# Fitting a helical minibinder to RimM

This site on the ribosome maturation factor RimM, from Bacillota, poses a problem of mixed chemistry. Its strands and loops present hydrophobic side chains right beside charged ones. A binder has to cover the greasy patches without cutting the neighboring charges off from water, unless it can offer them a partner in return.

Target sequence: MDRNELITIGVIVAPHGVRGDLRIMPQTDFPDRFLTMDACYIDGKEYHITSARYHKQFILATFKEVPDRNAAELMARKEIQVPRDELVELPEGRYYIFDIIGLTVEDTKGNVLGTVSDVLQPGANDVYVVKQEGQPDLLLPVLEHVILDIDIEGGKIIADPPEWI

Starting binder, 83 residues: SKLEKELMELQIYLADSIKRYNQLKDLYKELEDEDDDDEDDNEKDLQEAMEFLEKRMKQYEQLIVFYKREIKETKEEIKEENQ

Backbone model:
């Protein structure tokens, strides 16, 4: 598997029907690609699309690896990713989503804030979602004054959270 | 300048967040209006999808408020530097 650059183009929001169809929310400016692409990545593993169609603005799709409703129920909330069309070195300060999810987040005083559970990609700037024990999720936009250090090998991020995120 | 570049970037981030929020709002309305196009509608599945969209919309609402505040503060800092 090539993990140099994966980008999210959709999210599986629910099963659909009894045959293993998945309802996909597109998260790309070019949702038509779902209708013609052969393969994608989910949780870092390659999946093969067997059919896809629009249902209004959603995509209903089936995958070889998701043959029935029981398999489909396990796929909810998973992101659909594809490699970038052109391979480029990651820009300075950019990291793969797969490498960020699961990292421990600490503040500047060493207090553990939580663990990264998701990464939002609205466009030009990623946002880390930090699951906190007994508290609402914490949103950390990846800005110089919010994300101070990322240590993939050490498994940790140092952050200075905004007061009301 | 550094602050002017930062302001331009924040304006892009705000616009991105608003765009995603509006897309989610449209999708949510489609789920609410689900009535005649899908033979296999399951109320549980629709509710599961709607709950996800609601959570994501709230996340983008928080981001929009945050970026608007950052933009305002950055504009004030630029004014102070130009005095």
């Amino acid at each position: 598997m090539d993990r140099n650059e994966l980008i999210t183009i959709g999210v599986i929001v629910a099963p659909h029907g009894v045959r293993g169809d998945l309802r996909i929310m597109p998260q790309t400016d070019f949702p038509d690609r779902f209708l013609t692409m052969d393969a994608c990545y989910i949780d870092g593993k390659e999946y093969h699309i067997t059919s896809a169609r629009y249902h209004k603005q959603f995509i209903l799709a089936t995958f070889k690896e998701v043959p029935d409703r029981n398999a489909a129920e396990l796929m909810a909330r998973k992101e659909i990713q594809v490699p970038r069309d052109e391979l480029v070195e990651l820009p300075e300060g950019r990291y793969y989503i797969f490498d960020i999810i699961g990292l421990t987040v600490e503040d500047t005083k060493g207090n553990v804030l939580g663990t990264v559970s998701d990464v939002l990609q609205p466009g030009a700037n990623d946002v880390y979602v930090v699951k906190q024990e007994g508290q609402p999720d914490l949103l950390l936009p990846v800005l110089e004054h919010v994300i101070l250090d990322i240590d993939i090998e050490g498994g940790k991020i140092i952050a200075d959270p905004p007061e009301w995120i | 300048s550094k602050l002017e570049k930062e302001l331009m970037e924040l304006q892009i981030y705000l616009a991105d967040s608003i765009k995603r929020y509006n897309q989610l709002k449209d999708l949510y309305k489609e789920l609410e209006d689900e009535d005649d196009d899908d033979e296999d509608d399951n109320e549980k599945d629709l509710q599961e999808a709607m709950e996800f969209l609601e959570k994501r919309m709230k996340q983008y609402e928080q981001l929009i408020v945050f970026y608007k505040r950052e933009i305002k503060e950055t504009k004030e800092e630029i004014k102070e530097e130009n005095q």

The binder meets the site with two helices. Each mutant is compared with the baseline, meaning the best design so far, and residues belong to the binder unless labeled as the target's. All structures and binding changes here are computed, not measured.

## S to N at position 17, R to V at position 20

When N17 and V20 are introduced into the first helix, predicted binding improves. S17 only grazes target P122, whereas the longer N17 rests against it. V20 stays in contact with that proline but gives up the hydrogen bond R20 makes to its backbone.

A snug fit around the proline ring may be worth more than that bond, though neither substitution is tested alone. Both enter the baseline.

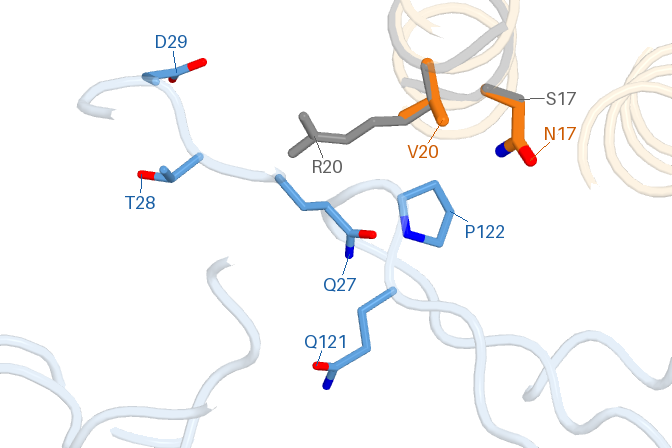
S to N at position 17 and R to V at position 20 near target Q121 and P122, with old side chains gray, new ones orange and target residues blue. Each close-up shows one of several predicted models, with close polar atoms joined by dashes; a bond that most other predictions lack is treated as absent in the text.

## K to Y at position 2, D to I at position 45, E to A at position 77

The binding prediction for Y2, I45 and A77 together is essentially no change. Positions 2 and 77 make no lasting target contact in either form. In the second helix, D45 forms a salt bridge with target R69, while I45 lies against target P15 and R69. New packing may roughly repay the lost charge pair. The baseline stays.

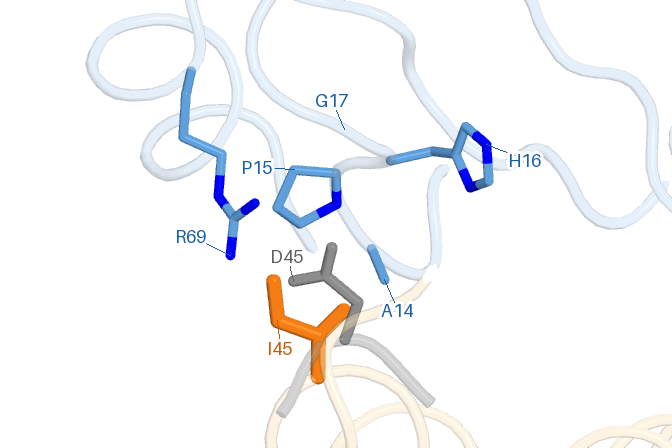
D to I at position 45, beside target P15 and R69.

## D to S at position 26, D to I at position 45

The binder receives S26 and I45, and the predicted outcome is a steep decline. In the baseline, D26 brushes target Q57 and D45 pairs with target R69. The mutant cannot be placed reliably on the target, so there are no new contacts to interpret. Since the previous mutant tolerates I45, suspicion falls on S26 or the combination. Neither substitution is kept.

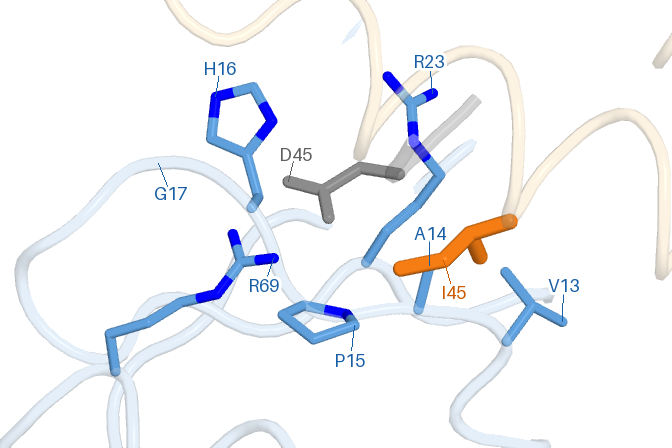
D to I at position 45 near target P15 and R69, with the mutant laid onto the earlier design's pose.

## L to F at position 10, D to V at position 41, F to Y at position 52

For the mutant carrying F10, V41 and Y52, predicted affinity improves. F10, in the first helix, reaches target L143, where L10 has no stable contact. Y52, in the second, retains the contacts of F52 with target V11, V13 and R77 and adds target M25. E48 also gains a backbone hydrogen bond with target R77.

In the binder's loop, V41 gives up the hydrogen bond to target H16 and the salt bridge to target R23 that D41 makes. Wider aromatic coverage of hydrophobic side chains plausibly outweighs those losses. All three substitutions carry forward.

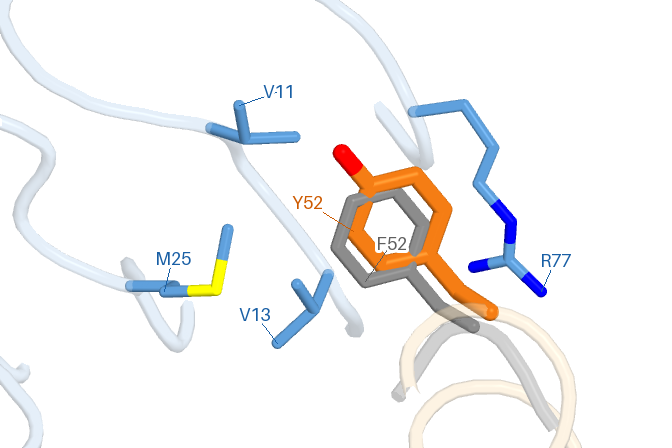
F to Y at position 52, among target V11, V13, M25 and R77.

## L to Y at position 24, E to A at position 54

When Y24 and A54 go into the baseline, predicted binding declines. L24 hardly reaches target M25, while Y24 settles against it and hydrogen bonds to target Q27. Position 54 has no consistent target contact either way.

The local gains do not explain the result. The cost could lie in the lost backbone hydrogen bond between E48 and target R77, or in an effect of A54 within the binder. The pair is dropped.

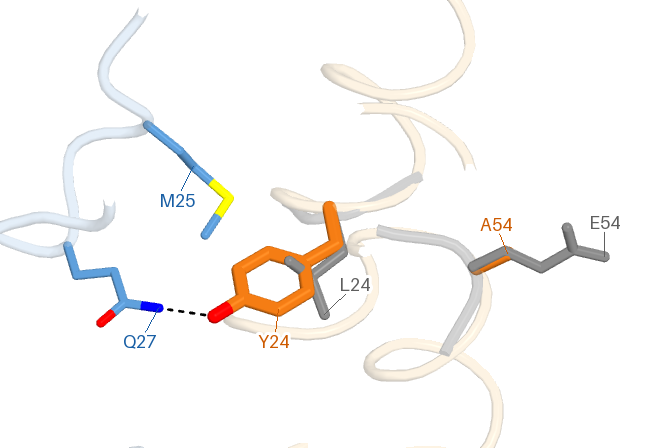
L to Y at position 24 and E to A at position 54, with target M25 and Q27.

## K to R at position 5, N to T at position 17

The computed result for R5 with T17 is a large loss of binding. In the baseline, K5 has no regular target partner and N17 sits against target P122. No dependable arrangement emerges for the mutant. Threonine branches close to the backbone and may suit this helical position poorly, but that is only an inference. The baseline stands.

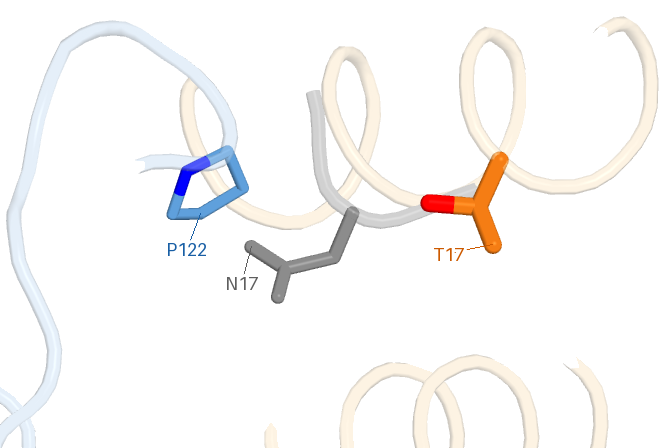
N to T at position 17 beside target P122, with the mutant laid onto the earlier design's pose.

## L to Y at position 24, D to I at position 45

Y24 and I45 now arrive together, and the predicted outcome is an improvement. Where L24 only skims target M25, Y24 lies against target M25 and Q57. Position 45 trades target P15 and the salt bridge with target R69 for packing against target A14, E73 and A76, whose alanines suit a nonpolar partner. V20 and Q23 also pick up contacts on the target's K56 and Q57 loop, while L27 and E30 lose some of theirs.

Both substitutions have already appeared in rejected mutants, with different contacts, so their value seems to depend on what accompanies them. Both join the baseline.

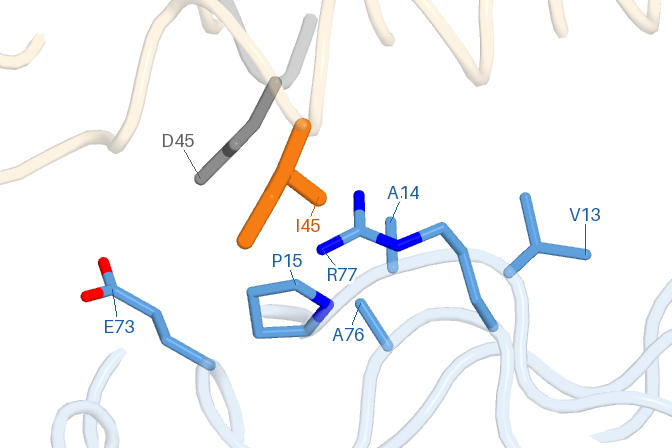
D to I at position 45 near target A14, E73 and A76, with the old binder laid onto the new pose.

## L to S at position 27, R to Y at position 69

For the S27 and Y69 mutant, modelled affinity declines. L27 nestles against target K56, Q57 and F58, but small, polar serine scarcely reaches that patch. Late in the second helix, the binder's R69 hydrogen bonds to the backbone of target E163, and Y69 offers no lasting replacement. Either loss could account for the decline, and neither substitution is retained.

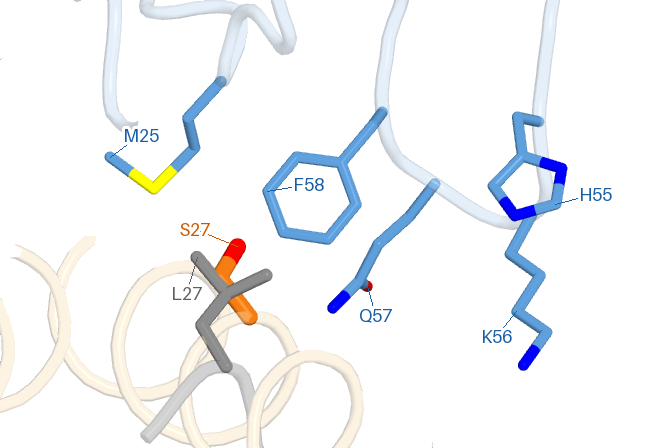
L to S at position 27, facing target K56, Q57 and F58.

## N to T at position 17, R to K at position 56, F to P at position 66

When T17, K56 and P66 are introduced, predicted binding falls sharply. F66 covers target P141, L143, P162 and W164, of which proline keeps only the last. The binder's K56 fails to preserve the arginine's salt bridge with target D118, T17 lets go of target P122, and the whole binder shifts.

Proline also lacks the backbone NH that a helix needs, making it a likely culprit, although all three may contribute. The baseline is unchanged.

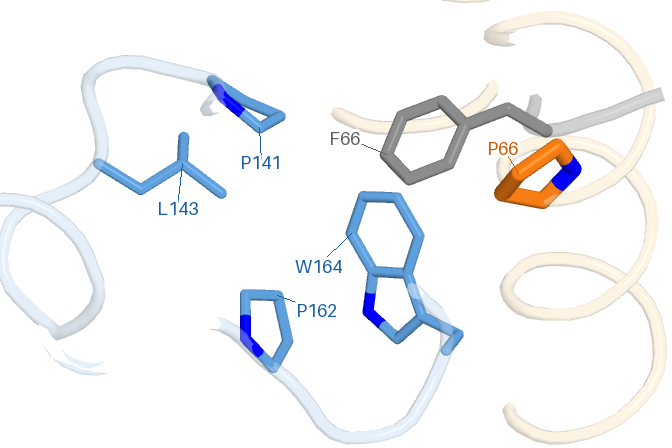
F to P at position 66, with target P141, L143, P162 and W164.

## L to A at position 27, Q to T at position 62

The binding prediction for A27 with T62 is a loss. T62 touches target L139 and W164 just as Q62 does. A27, however, keeps only target F58 from the leucine's patch, and V20 and Q23 lose their hold on the target's K56 and Q57 loop. This suggests that alanine is too short here, even though it favors helices. The mutant is set aside.

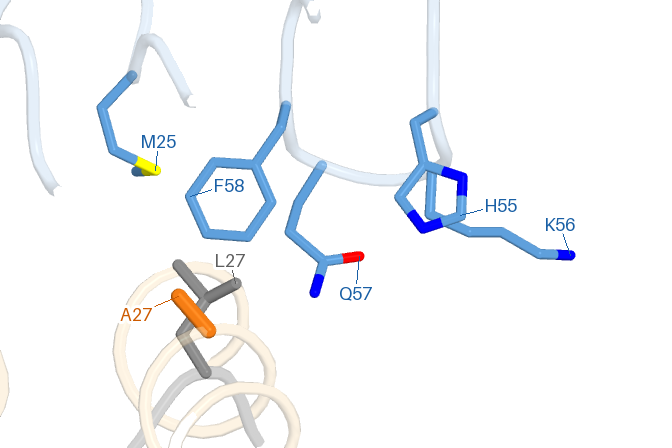
L to A at position 27, beside target K56, Q57 and F58.

## I to V at position 45, Y to M at position 60

The binder takes V45 and M60, and predicted binding holds about steady. V45 keeps target A76 and exchanges target A14 and E73 for P15. M60 only grazes target L120 and P122, both of which Y60 covers. New contacts from Y52 to target V13 and from Q59 to target L120 may compensate. The baseline retains I45 and Y60.

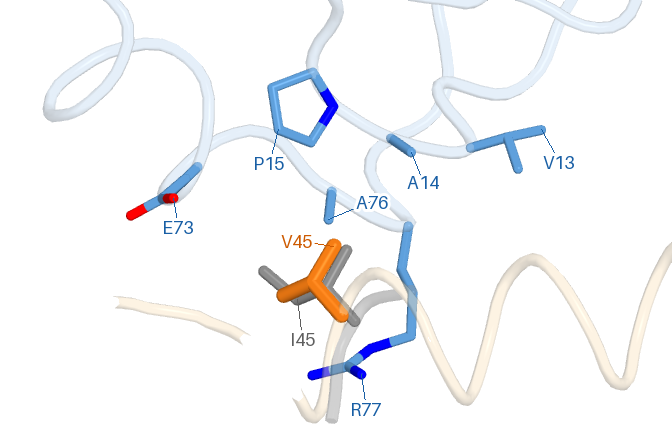
I to V at position 45, near target A14, P15, E73 and A76.

## V to E at position 41, Y to F at position 52

For the E41 and F52 mutant, computed affinity declines. V41 lightly touches target R69 and E73, while E41 finds no stable partner. Without its hydroxyl, the ring at position 52 moves from target M25 to target V11 and R77. V20 and Q23 again lose contacts with target K56 and Q57. Tyrosine may help seat the binder, but its effect cannot be separated from the added loop charge. Neither substitution is kept.

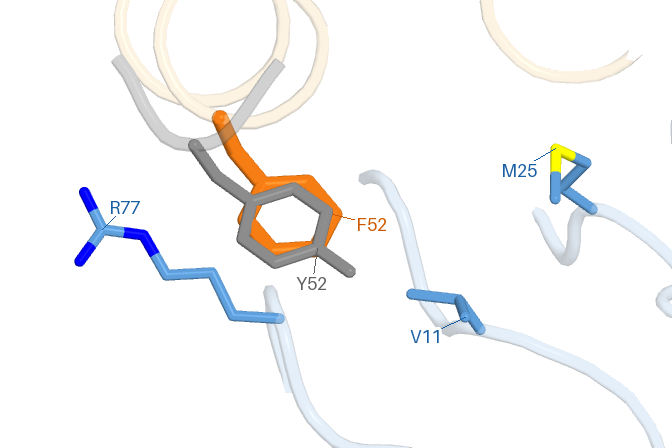
Y to F at position 52, with target V11, M25 and R77.

## L to F at position 31, N to Y at position 42, L to A at position 63

When F31, Y42 and A63 are introduced, predicted binding drops steeply. F31 meets target R23 as L31 does. In the loop, Y42 gains a hydrogen bond to target R69 and packing against target R69 and E73, where N42 makes little contact.

A63, though, no longer reaches target V127 and L139. Leaving this hydrophobic strand surface uncovered is the likeliest cause. All three substitutions are discarded.

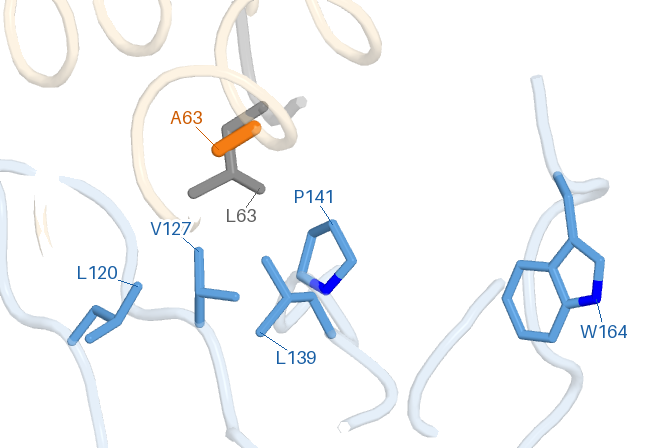
L to A at position 63, opposite target V127 and L139.

## N to L at position 17, L to F at position 27

The predicted result for L17 with F27 is weaker binding. L17 preserves the contact with target P122. F27 keeps target Q57 and F58 and reaches target M25 and P26, but leaves target K56. Its neighbors Q23, Y24 and D26 each lose an interaction with the target's K56 and Q57 loop, so the larger ring may disturb their fit. The baseline remains.

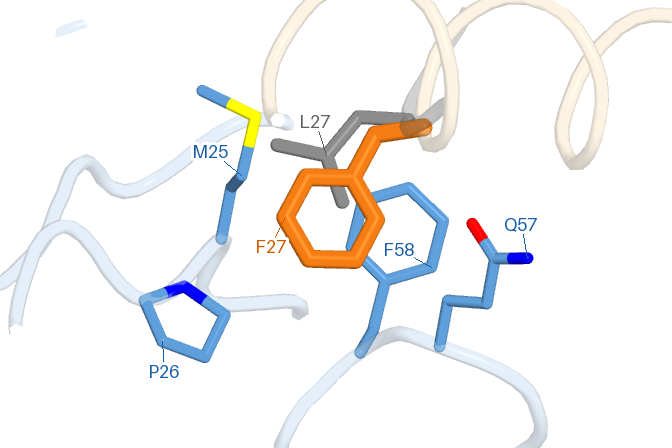
L to F at position 27 near target M25, P26, Q57 and F58, with the old binder laid onto the new pose.

## L to Y at position 27, Y to K at position 60

Y27 and K60 are placed in the binder, and the expected outcome is a large decline in binding. No trustworthy complex emerges, so only the old contacts offer clues. Tyrosine may crowd the space L27 fills at target K56, Q57 and F58, while lysine brings a charge to where Y60 covers the nonpolar target L120 and P122. Both are rejected.

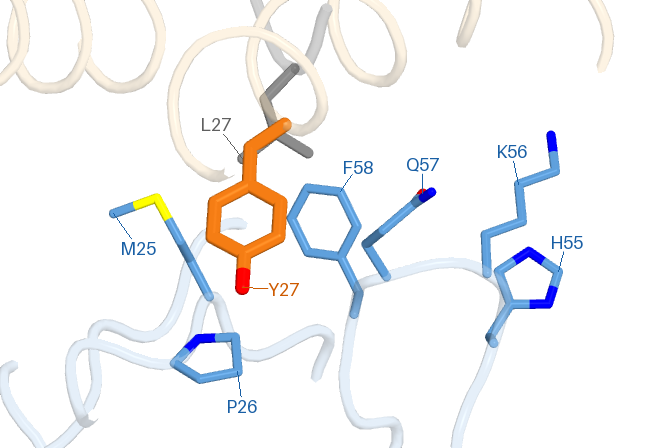
L to Y at position 27, with target M25, K56, Q57 and F58.

## L to I at position 27, V to Y at position 41, N to H at position 42

For the I27, Y41 and H42 mutant, predicted affinity declines. I27 keeps target K56 and F58 but swaps target Q57 for H55. Both loop positions go from brushing target E73 to resting on it, with H42 adding a hydrogen bond. Meanwhile, I45 loses target A14 and E73, and the E30 salt bridge moves from target K56 to R23.

The bulkier loop may displace I45, or isoleucine's branching may fit less well than leucine's. None of the three carries forward.

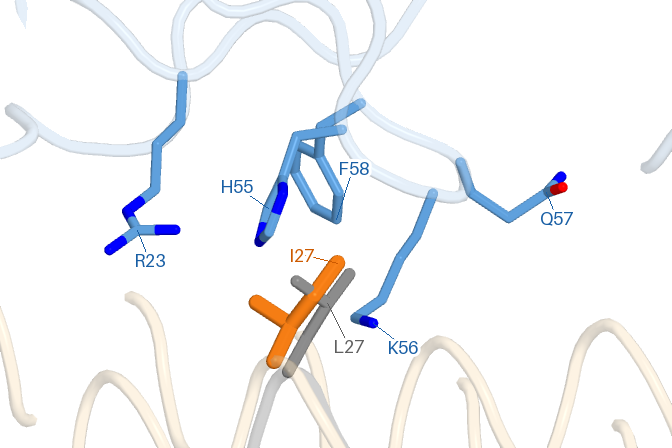
L to I at position 27, near target H55, K56, Q57 and F58.

## The resulting design

The best design is the baseline formed when Y24 and I45 join F10, N17, V20, V41 and Y52. It is predicted to bind far better than the starting binder, and its interface is modelled with confidence.

Final sequence: SKLEKELMEFQIYLADNIKVYNQYKDLYKELEDEDDDDEDVNEKILQEAMEYLEKRMKQYEQLIVFYKREIKETKEEIKEENQ

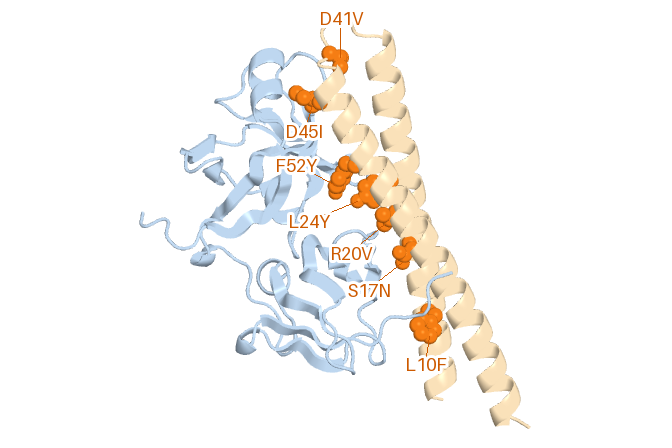
The whole final complex, with the target pale blue, the binder pale orange and side chains that differ from the start as orange spheres.

## What RimM wants from a binder

The predictions favor hydrophobic coverage along both helices. On the first, aromatic F10 and Y13 cover target L143, compact N17 and V20 meet target P122, and Y24 and L27 engage the target's M25 and K56 to F58 region. On the second, they favor a branched nonpolar residue at position 45 near target A76, tyrosine at 52 by target M25, leucine at 63 over target V127 and L139, and phenylalanine at 66 by target P141 and W164. Polar partners border this packing: Q23 bonds to target Q57, and E30, K55 and R56 pair with target K56, D137 and D118, respectively.

Leucine looks like the best fit at position 27, since smaller, aromatic and differently branched replacements all fare worse, though always alongside other substitutions. With the same caveat, the predictions argue against threonine at 17, serine at 26, lysine at 60, alanine at 63 and proline at 66. They favor preserving the packing of the helices over adding contacts from the binder's loop at its expense.